# Tuning a minibinder against an XRE family regulator

The target was an XRE family transcriptional regulator from Eubacteriales, possibly just one domain of the protein.

Target sequence: MKKAKSTGELTNAIIQTTDIKGYISDNDKEFIHKPFHTILMDIIVEKDLDNKDVIEKSSLNRVYFYHLLSGKRKPSRNKVIQLAFGLGLDLDETQQLLKISRMKELYSKLKRDAIIIYAISNKMSLVEAEILLEEEDAEIICT

Starting design, a 68-residue minibinder: IDDDDDDDDENDEDLAEDLIVLIRGVKEYPGNEKKTEKFKRMIRDFVEDVDDEEIMAAFEEFLREEED

Here is the predicted structure of the unmutated complex.
């Protein structure tokens, strides 16, 4: 349903425009308008997920999870990564969630991030990913 | 600065407020009956997890109003 332009196409159009106000008006639909908690709710509803299952698989505190869902709290990068496991996101979905949360994407040239990319891409659990991180002397996710 | 990793110190007293926000969101989740029912299921999971008499009563009253 979405006719989204690539970020490369948007960037090129921004660089080329001589009328930034006109660009903004014409491209309002391309901008991110939803807060994190709304995006989180949409994912849970769209994927028909159980809250208890998401909480368990993400290793998040129950109360904190509901604060995220209501918008009372905003997650750190590690919490977004925990949610990626809890929501069962693939790599593309995880990178998009990080991006819209204004967090650094997972970057394959950073060892910790490479291990997380591997874990998500191979459908490993958060617990399994933590074991790999610990074995490679990388900072764990759940602190 | 809103980067908050401290998730284990939360007080259960705040959950009623969270429920109210989510219930309000049902009224703003328009158009698609199937998505609305999934959203209500999400809230029902929350209500059952909280196990608080006042919260349960508020949710039951909300459901009665929707069935009118």
């Amino acid at each position: 349903m979405k006719k989204a332009k690539s970020t490369g196409e948007l960037t090129n159009a921004i660089i080329q425009t001589t009328d930034i106000k006109g660009y903004i008006s014409d491209n309002d639909k391309e901008f991110i308008h939803k807060p994190f908690h709304t995006i989180l709710m949409d994912i849970i509803v769209e994927k028909d997920l159980d809250n208890k299952d998401v909480i368990e698989k993400s290793s998040l505190n129950r109360v904190y999870f509901y604060h995220l869902l209501s918008g009372k709290r905003k997650p750190s990068r590690n919490k977004v990564i925990q949610l990626a496991f809890g929501l069962g996101l693939d790599l593309d979905e995880t990178q998009q969630l990080l991006k819209i949360s204004r967090m650094k994407e997972l970057y394959s040239k950073l060892k910790r991030d490479a291990i997380i990319i591997y874990a998500i891409s191979n459908k490993m659990s958060l617990v399994e990913a933590e074991i790999l991180l610990e074995e490679e002397d990388a900072e764990i996710i759940c602190t | 600065i809103d980067d908050d990793d401290d998730d284990d110190d939360e007080n259960d007293e705040d959950l009623a407020e969270d429920l109210i926000v989510l219930i309000r969101g049902v009224k703003e989740y328009p158009g698609n009956e199937k998505k609305t029912e999934k959203f209500k299921r999400m809230i029902r999971d929350f209500v059952e997890d909280v196990d608080d008499e006042e919260i349960m009563a508020a949710f039951e009253e909300f459901l009665r109003e929707e069935e009118d």

All structures and binding changes described here were computational predictions, unconfirmed by experiment.

The binder met the target with an acidic N-terminal loop and two helices. In the loop, Asp7, Glu10 and Asp14 formed salt bridges with target Lys79, Arg73 and Lys72, respectively, and Leu15 rested on target Val63. Helix 1 placed Asp18, Val21 and Leu22 along target His67, Leu69 and Ser70. Helix 2 laid Phe39 and Met42 against the hydrophobic surface around target Met41 and, farther along, Phe46 and Asp49 against target Tyr66.

A script chose the mutations, all in the binder. Each trial was built on and compared with the best design so far, called the template.

## Trial 1

Leu15→Gln made predicted binding far weaker. The loop leucine had rested against target Val63, and with glutamine the binder could not be placed reliably. An amide is a poor partner for valine's methyl groups, so the loop may have lost a hydrophobic anchor. The starting design remained the template.

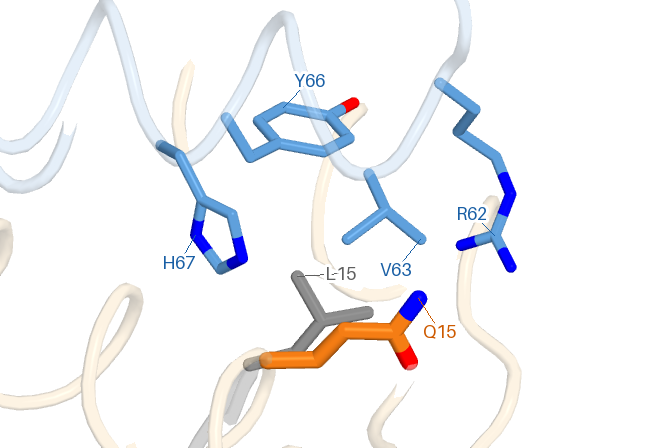
Leu15→Gln near target Val63 and His67, with the variant laid onto the earlier pose (old side chain gray, new one orange, target residues blue). In every panel, a dashed line is a polar contact in that particular model; the text follows the consensus of the predictions, so the two can differ.

## Trial 2

Asp3→Asn, Asp6→Pro and Asp7→Glu together left predicted binding about the same. Loop positions 3 and 6 only grazed target Ser76 and Arg73, before and after. Glu7 lacked the salt bridge that Asp7 had made with target Lys79, while binder Arg41 gained hydrogen bonds to the backbone of target Asp48 and Leu49. The bridge may have been dispensable, or its loss offset. None of the mutations was kept.

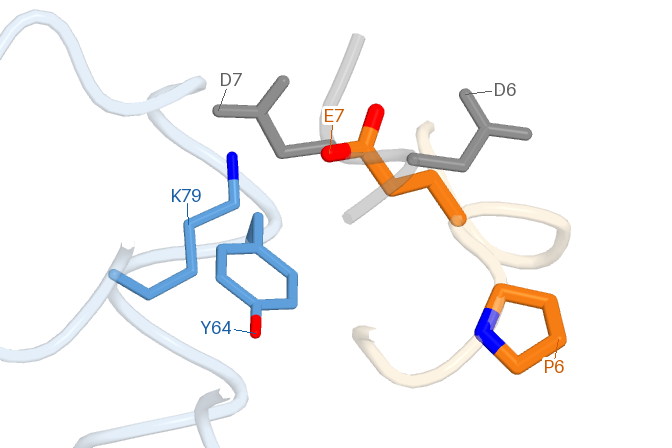
Asp7→Glu and Asp6→Pro near target Tyr64 and Lys79, with the old binder laid onto the new pose.

## Trial 3

Met42→Val outperformed the template in silico. From helix 2, methionine had reached target Met41, Ile44 and Leu69. Valine retained only the Met41 contact and the backbone hydrogen bond to target Asn51, but binder Leu22 now also touched target Ser70. A compact side chain perhaps let the helices settle more comfortably. Val42 entered the template.

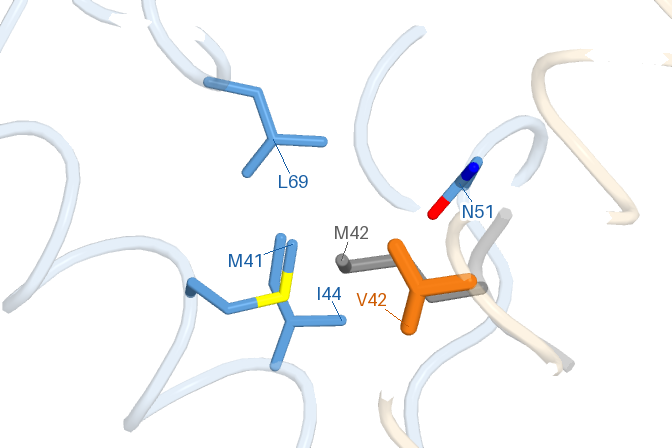
Met42→Val among target Met41, Ile44, Asn51 and Leu69.

## Trial 4

With Leu15→Lys, Asp18→Gln and Phe46→Val, the design was much less likely to bind, by the model. No dependable pose emerged. Leu15 had covered target Val63, Asp18 had hydrogen-bonded to target His67 and Ser70, and Phe46 had leaned on target Tyr66. Adding a charge, removing a carboxylate or shrinking an aromatic side chain could each have done harm, and this trial could not separate them. All were discarded.

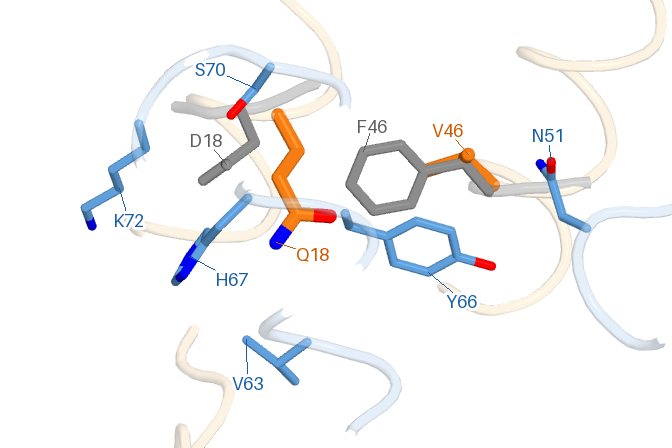
Asp18→Gln and Phe46→Val near target Tyr66, His67 and Ser70.

## Trial 5

For Asp18→Glu, the predicted effect was negative. The longer acid on helix 1 kept the hydrogen bond to target His67 and reached target Lys72 for a salt bridge, but lost the hydrogen bond to target Ser70. Elsewhere, binder Lys35 slipped off target Val45, though other contacts formed. Aspartate's shorter reach seemed better matched to the histidine and serine together, and it stayed.

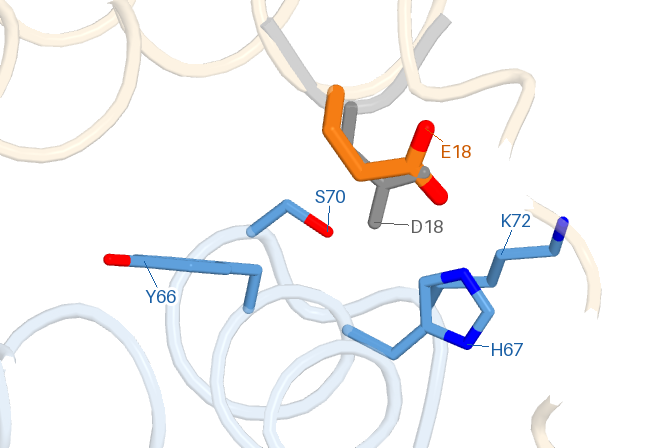
Asp18→Glu beside target His67, Ser70 and Lys72.

## Trial 6

Val42→Leu underperformed badly in silico. Valine had sat against target Met41, whereas the leucine variant found no convincing arrangement. Size alone was an incomplete explanation, since methionine had been accommodated. Leucine's forked end may have crowded a space that valine fitted and flexible methionine could adapt to. Val42 was retained.

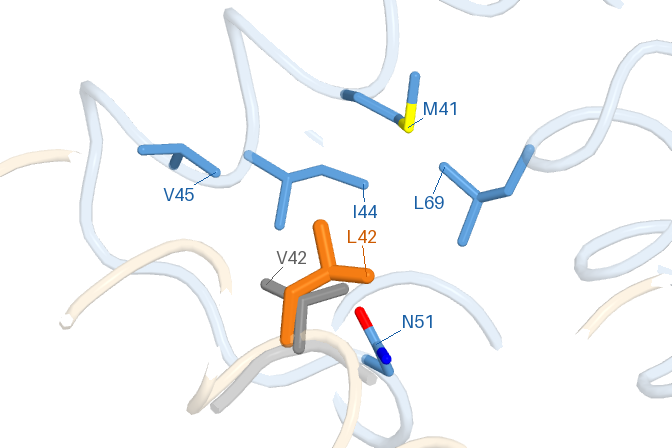
Val42→Leu facing target Met41, Ile44 and Leu69.

## Trial 7

Predicted binding was much weaker after Leu22→Tyr. The helix 1 leucine had nestled against target Leu69 and Ser70, and with tyrosine the docking became uncertain. Either the ring's bulk or a hydroxyl buried without a partner could have been responsible. The template was unchanged.

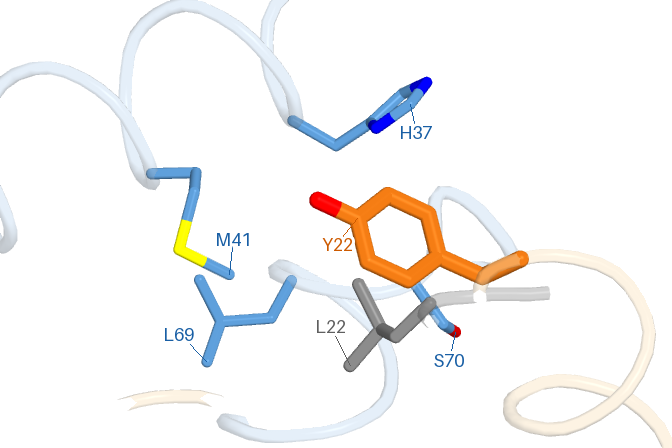
Leu22→Tyr near target Met41, Leu69 and Ser70.

## Trial 8

Asp18→Gln, this time alone, had a strongly negative predicted effect. In place of a complex with hydrogen bonds from Asp18 to target His67 and Ser70, there was no trustworthy pose. Glutamine is about as long as glutamate but fared worse, suggesting that negative charge mattered as well as length. This mutation could by itself have accounted for trial 4, and it was dropped.

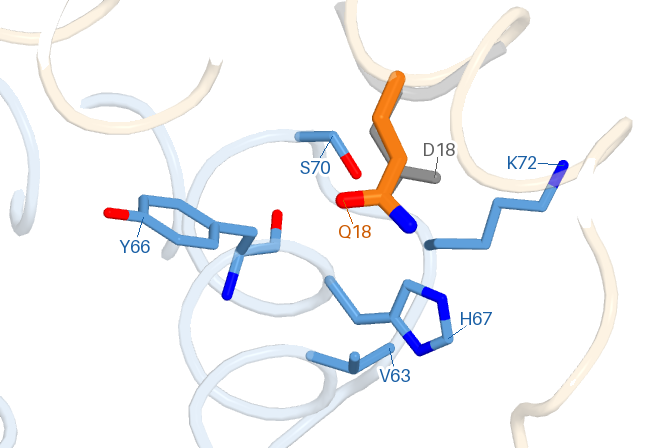
Asp18→Gln beside target His67, Ser70 and Lys72.

## Trial 9

Asp45→Gln made the design more likely to bind, by the model. On helix 2, the aspartate had touched target Asn51 while lying close to the like charge of target Asp50. Glutamine hydrogen-bonded to both Asp50 and the Asn51 backbone. The neutral amide apparently turned a repulsion into an attraction, and it was carried forward.

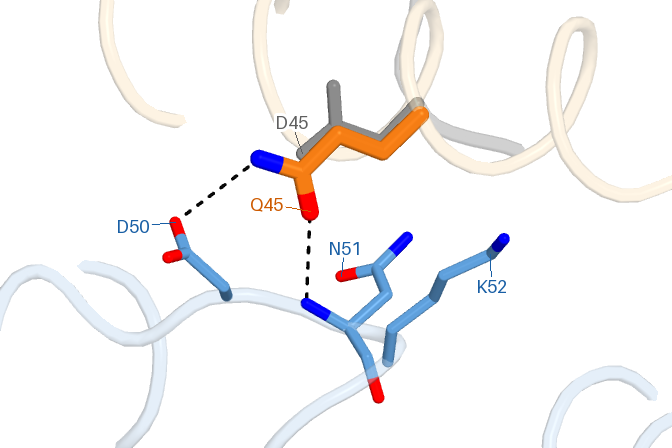
Asp45→Gln next to target Asp50 and Asn51.

## Trial 10

The pair Asp2→Glu and Asp18→Gln fell far below the template in silico. The binder again lacked a well-defined position. Asp2, in the loop, had only brushed target Lys74, whereas Asp18 had bonded to target His67 and Ser70. Given trial 8, Gln18 was the likelier cause. Neither mutation was adopted.

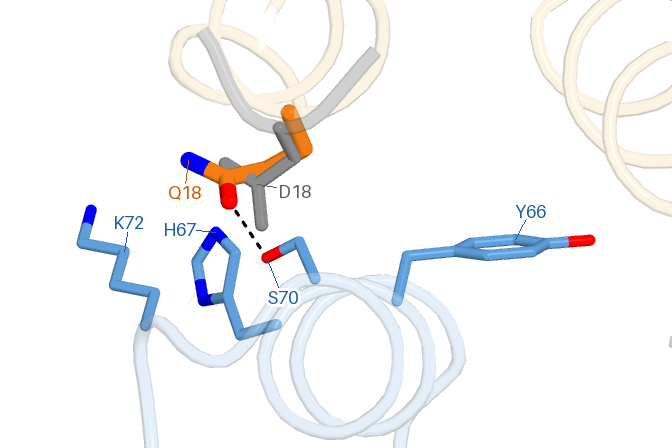
Asp18→Gln near target Tyr66, His67 and Ser70.

## Trial 11

Asp3→Glu with Lys38→Arg gave stronger predicted binding. Loop position 3 went from skimming target Ser76 to having no lasting contact. On helix 2, Lys38 had lain against target Val45 and Asp48. Arginine kept those contacts and added a salt bridge to Asp48 and hydrogen bonds to the backbone of target Val45 and Glu46.

A guanidinium group can donate hydrogen bonds in several directions, which suits exposed carbonyls near a helix end. That made Arg38 the more plausible contributor, although it was not tested alone. Both mutations joined the template.

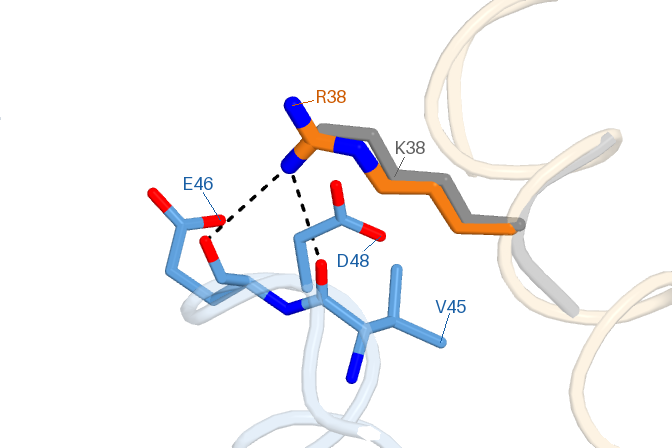
Lys38→Arg against target Val45, Glu46 and Asp48.

## Trial 12

The predicted effect of Phe39→Thr was large and negative. The helix 2 phenylalanine had spanned target Met41 and Val45, but threonine reached only Met41. Binder Lys35 also lost its salt bridge to target Glu46, and new contacts from binder Asp5 did not compensate. A small polar side chain probably left too much of this hydrophobic patch uncovered. Phe39 stayed.

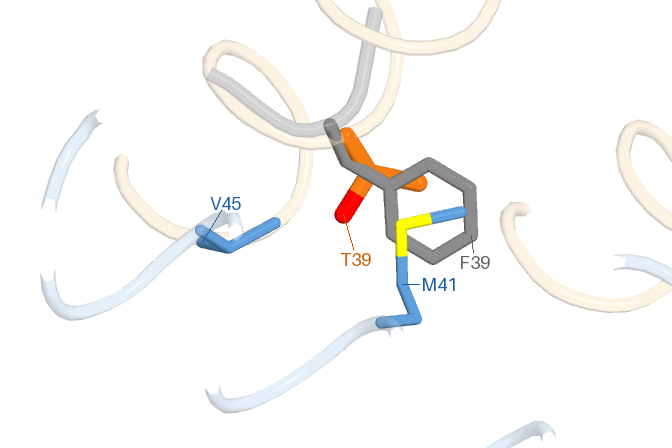
Phe39→Thr opposite target Met41 and Val45.

## Trial 13

Asp8→Ala, Glu13→Tyr and Leu22→Phe together outperformed the template in silico. In the loop, Ala8 gave up aspartate's contact with target Asn61 and only skirted target Val63. Glu13 had hardly reached Val63, whereas Tyr13 lay against target His67 and hydrogen-bonded to target Arg73. On helix 1, Phe22 kept leucine's contacts with target Leu69 and Ser70 and extended to target Met41.

Both rings plausibly improved the packing, but this trial could not divide the credit. That phenylalanine fitted suggested the hydroxyl, more than bulk, had been the trouble with Tyr22, though the surrounding sequence had since changed. All three mutations were kept.

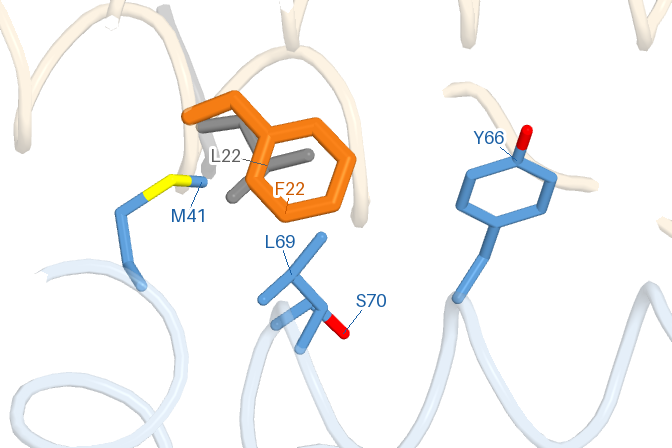
Leu22→Phe among target Met41, Leu69 and Ser70.

## Trial 14

After Asp5→Ser and Asp6→Ala, the design was about as likely to bind as before, by the model. Position 5 lost its glancing contacts with target Tyr64 and Arg73. Asp6 had touched target Tyr64 and formed a salt bridge with target Lys79, while alanine only brushed the surface. As in trial 2, a loop bridge to Lys79 appeared expendable. The template stood.

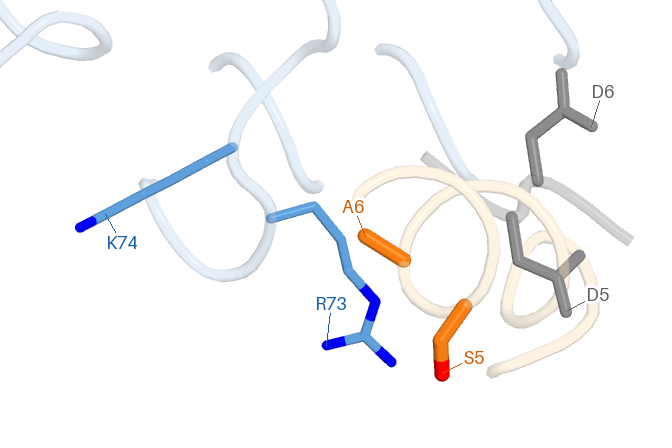
Asp6→Ala and Asp5→Ser near target Arg73 and Lys74, with the old binder laid onto the new pose.

## Trial 15

Asp7→Tyr led to much weaker predicted binding. Neither residue made a persistent contact with the target from this loop position, so the contacts did not explain the result. Asp7 was retained.

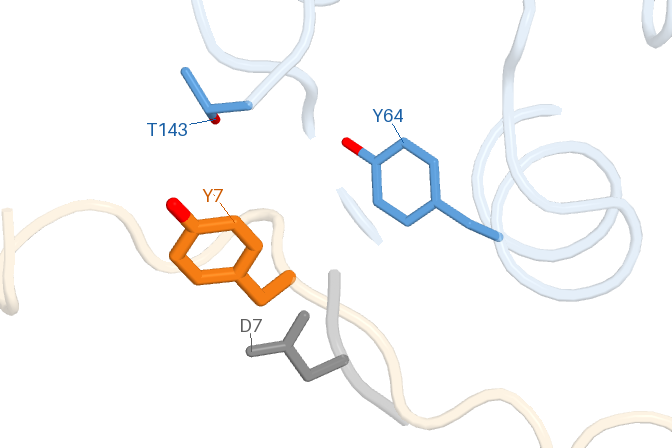
Asp7→Tyr with target Tyr64 and Thr143, the old binder laid onto the new pose.

## Trial 16

Tyr13→Glu, which restored the original residue, underperformed the template by a wide margin in silico. The ring's contact with target His67 and its hydrogen bond to target Arg73 disappeared, and glutamate found no stable partner. The loop's contacts shifted, with Asp5 engaging target Ser76 and Lys79 and Asp6 leaving target Tyr64. This reversal isolated Tyr13 as important to the template, probably because it offered both a flat surface and a hydroxyl. The tyrosine stayed.

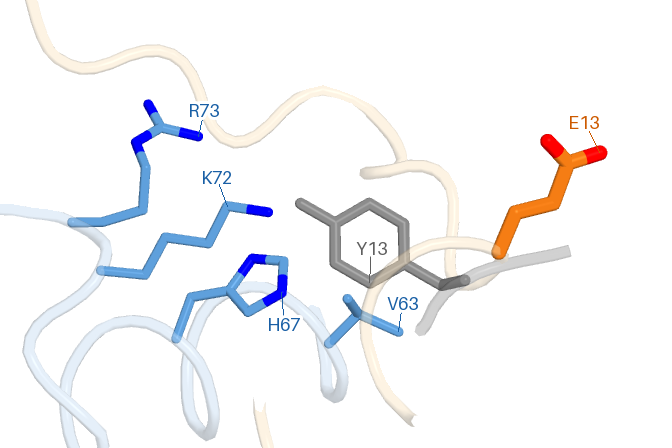
Tyr13→Glu near target His67 and Arg73.

## Trial 17

Combining Glu10→Leu, Asp18→Asn and Gln45→Arg had a strongly negative predicted effect. The complex could not be modelled with confidence. Glu10 had been only marginally in touch with target Val63, but Asp18 had bonded to target His67 and Ser70, and Gln45 to target Asp50 and Asn51. Asparagine keeps aspartate's size without its charge, so the result was consistent with a need for an acid at 18, though the other mutations could also have contributed. None was kept.

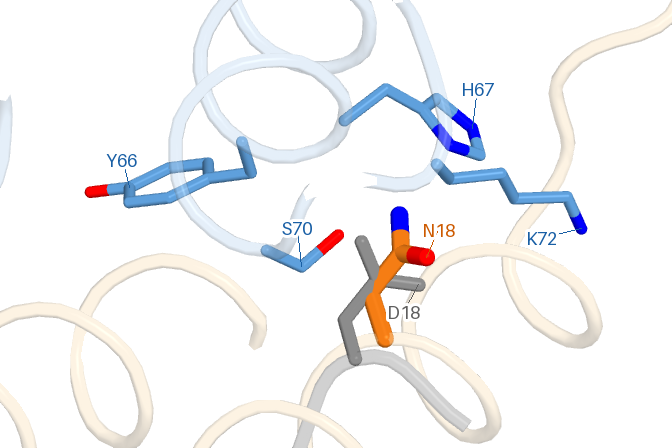
Asp18→Asn beside target His67, Ser70 and Lys72.

## Trial 18

Ala8→Leu, Arg38→Tyr and Val42→Phe left the design far less likely to bind, by the model. Its placement on the target was unresolved. Ala8 had been peripheral, but tyrosine could not reproduce Arg38's salt bridge to target Asp48. Phenylalanine also put a rigid ring where valine had fitted against target Met41 and Ile44, and where leucine had already fared poorly. Either change could explain the loss, and the set was discarded.

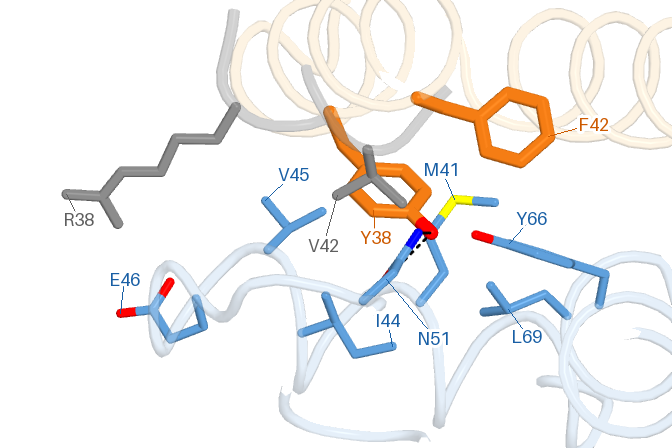
Arg38→Tyr and Val42→Phe near target Met41, Ile44, Val45 and Glu46.

## The final design

The best design overall came from trial 13 and carried Asp3→Glu, Asp8→Ala, Glu13→Tyr, Leu22→Phe, Lys38→Arg, Met42→Val and Asp45→Gln. It far outperformed the starting design in silico, and its interface was predicted with confidence.

Final sequence: IDEDDDDADENDYDLAEDLIVFIRGVKEYPGNEKKTERFKRVIRQFVEDVDDEEIMAAFEEFLREEED

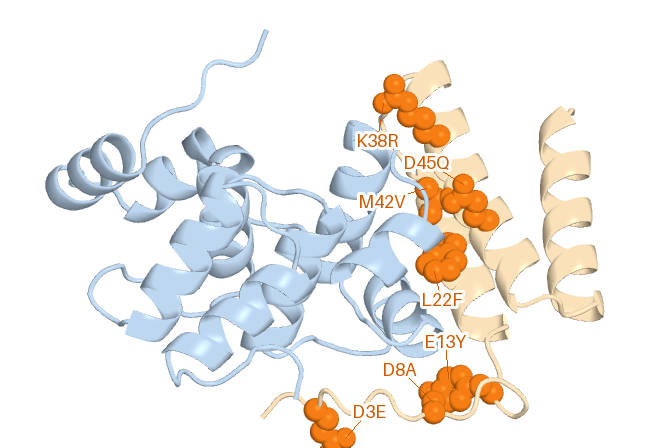
The final complex, with the target pale blue, the binder pale orange and the side chains that differ from the start as orange spheres.

## What this target wants from a binder

The predictions favored a closely fitted hydrophobic center over target Met41, Ile44, Val45 and Leu69. On the binder, this meant a large nonpolar ring at 39, compact valine at 42, and phenylalanine or leucine at 22. They disfavored Thr39, Leu42 and Tyr22.

Around target His67, they favored a short acid at binder position 18 that also bonded to target Ser70, hydrophobic leucine at 15, and tyrosine at 13 reaching target Arg73. Lengthening Asp18, making it glutamine or putting a polar residue at 15 weakened predicted binding.

Along the target's acidic edge at Asp48 and Asp50, the predictions favored hydrogen-bond donors: glutamine instead of an acid at binder position 45, and probably arginine at 38. Binder Lys35, Arg41 and Asp49 supplied salt bridges and Phe46 covered target Tyr66, but none was tested individually.

The N-terminal loop's salt bridges to target Lys79 seemed to matter little, although tyrosine at binder position 7 was best avoided. Overall, the predictions favored side chains of matching length, shape and charge over simply adding bulk or salt bridges.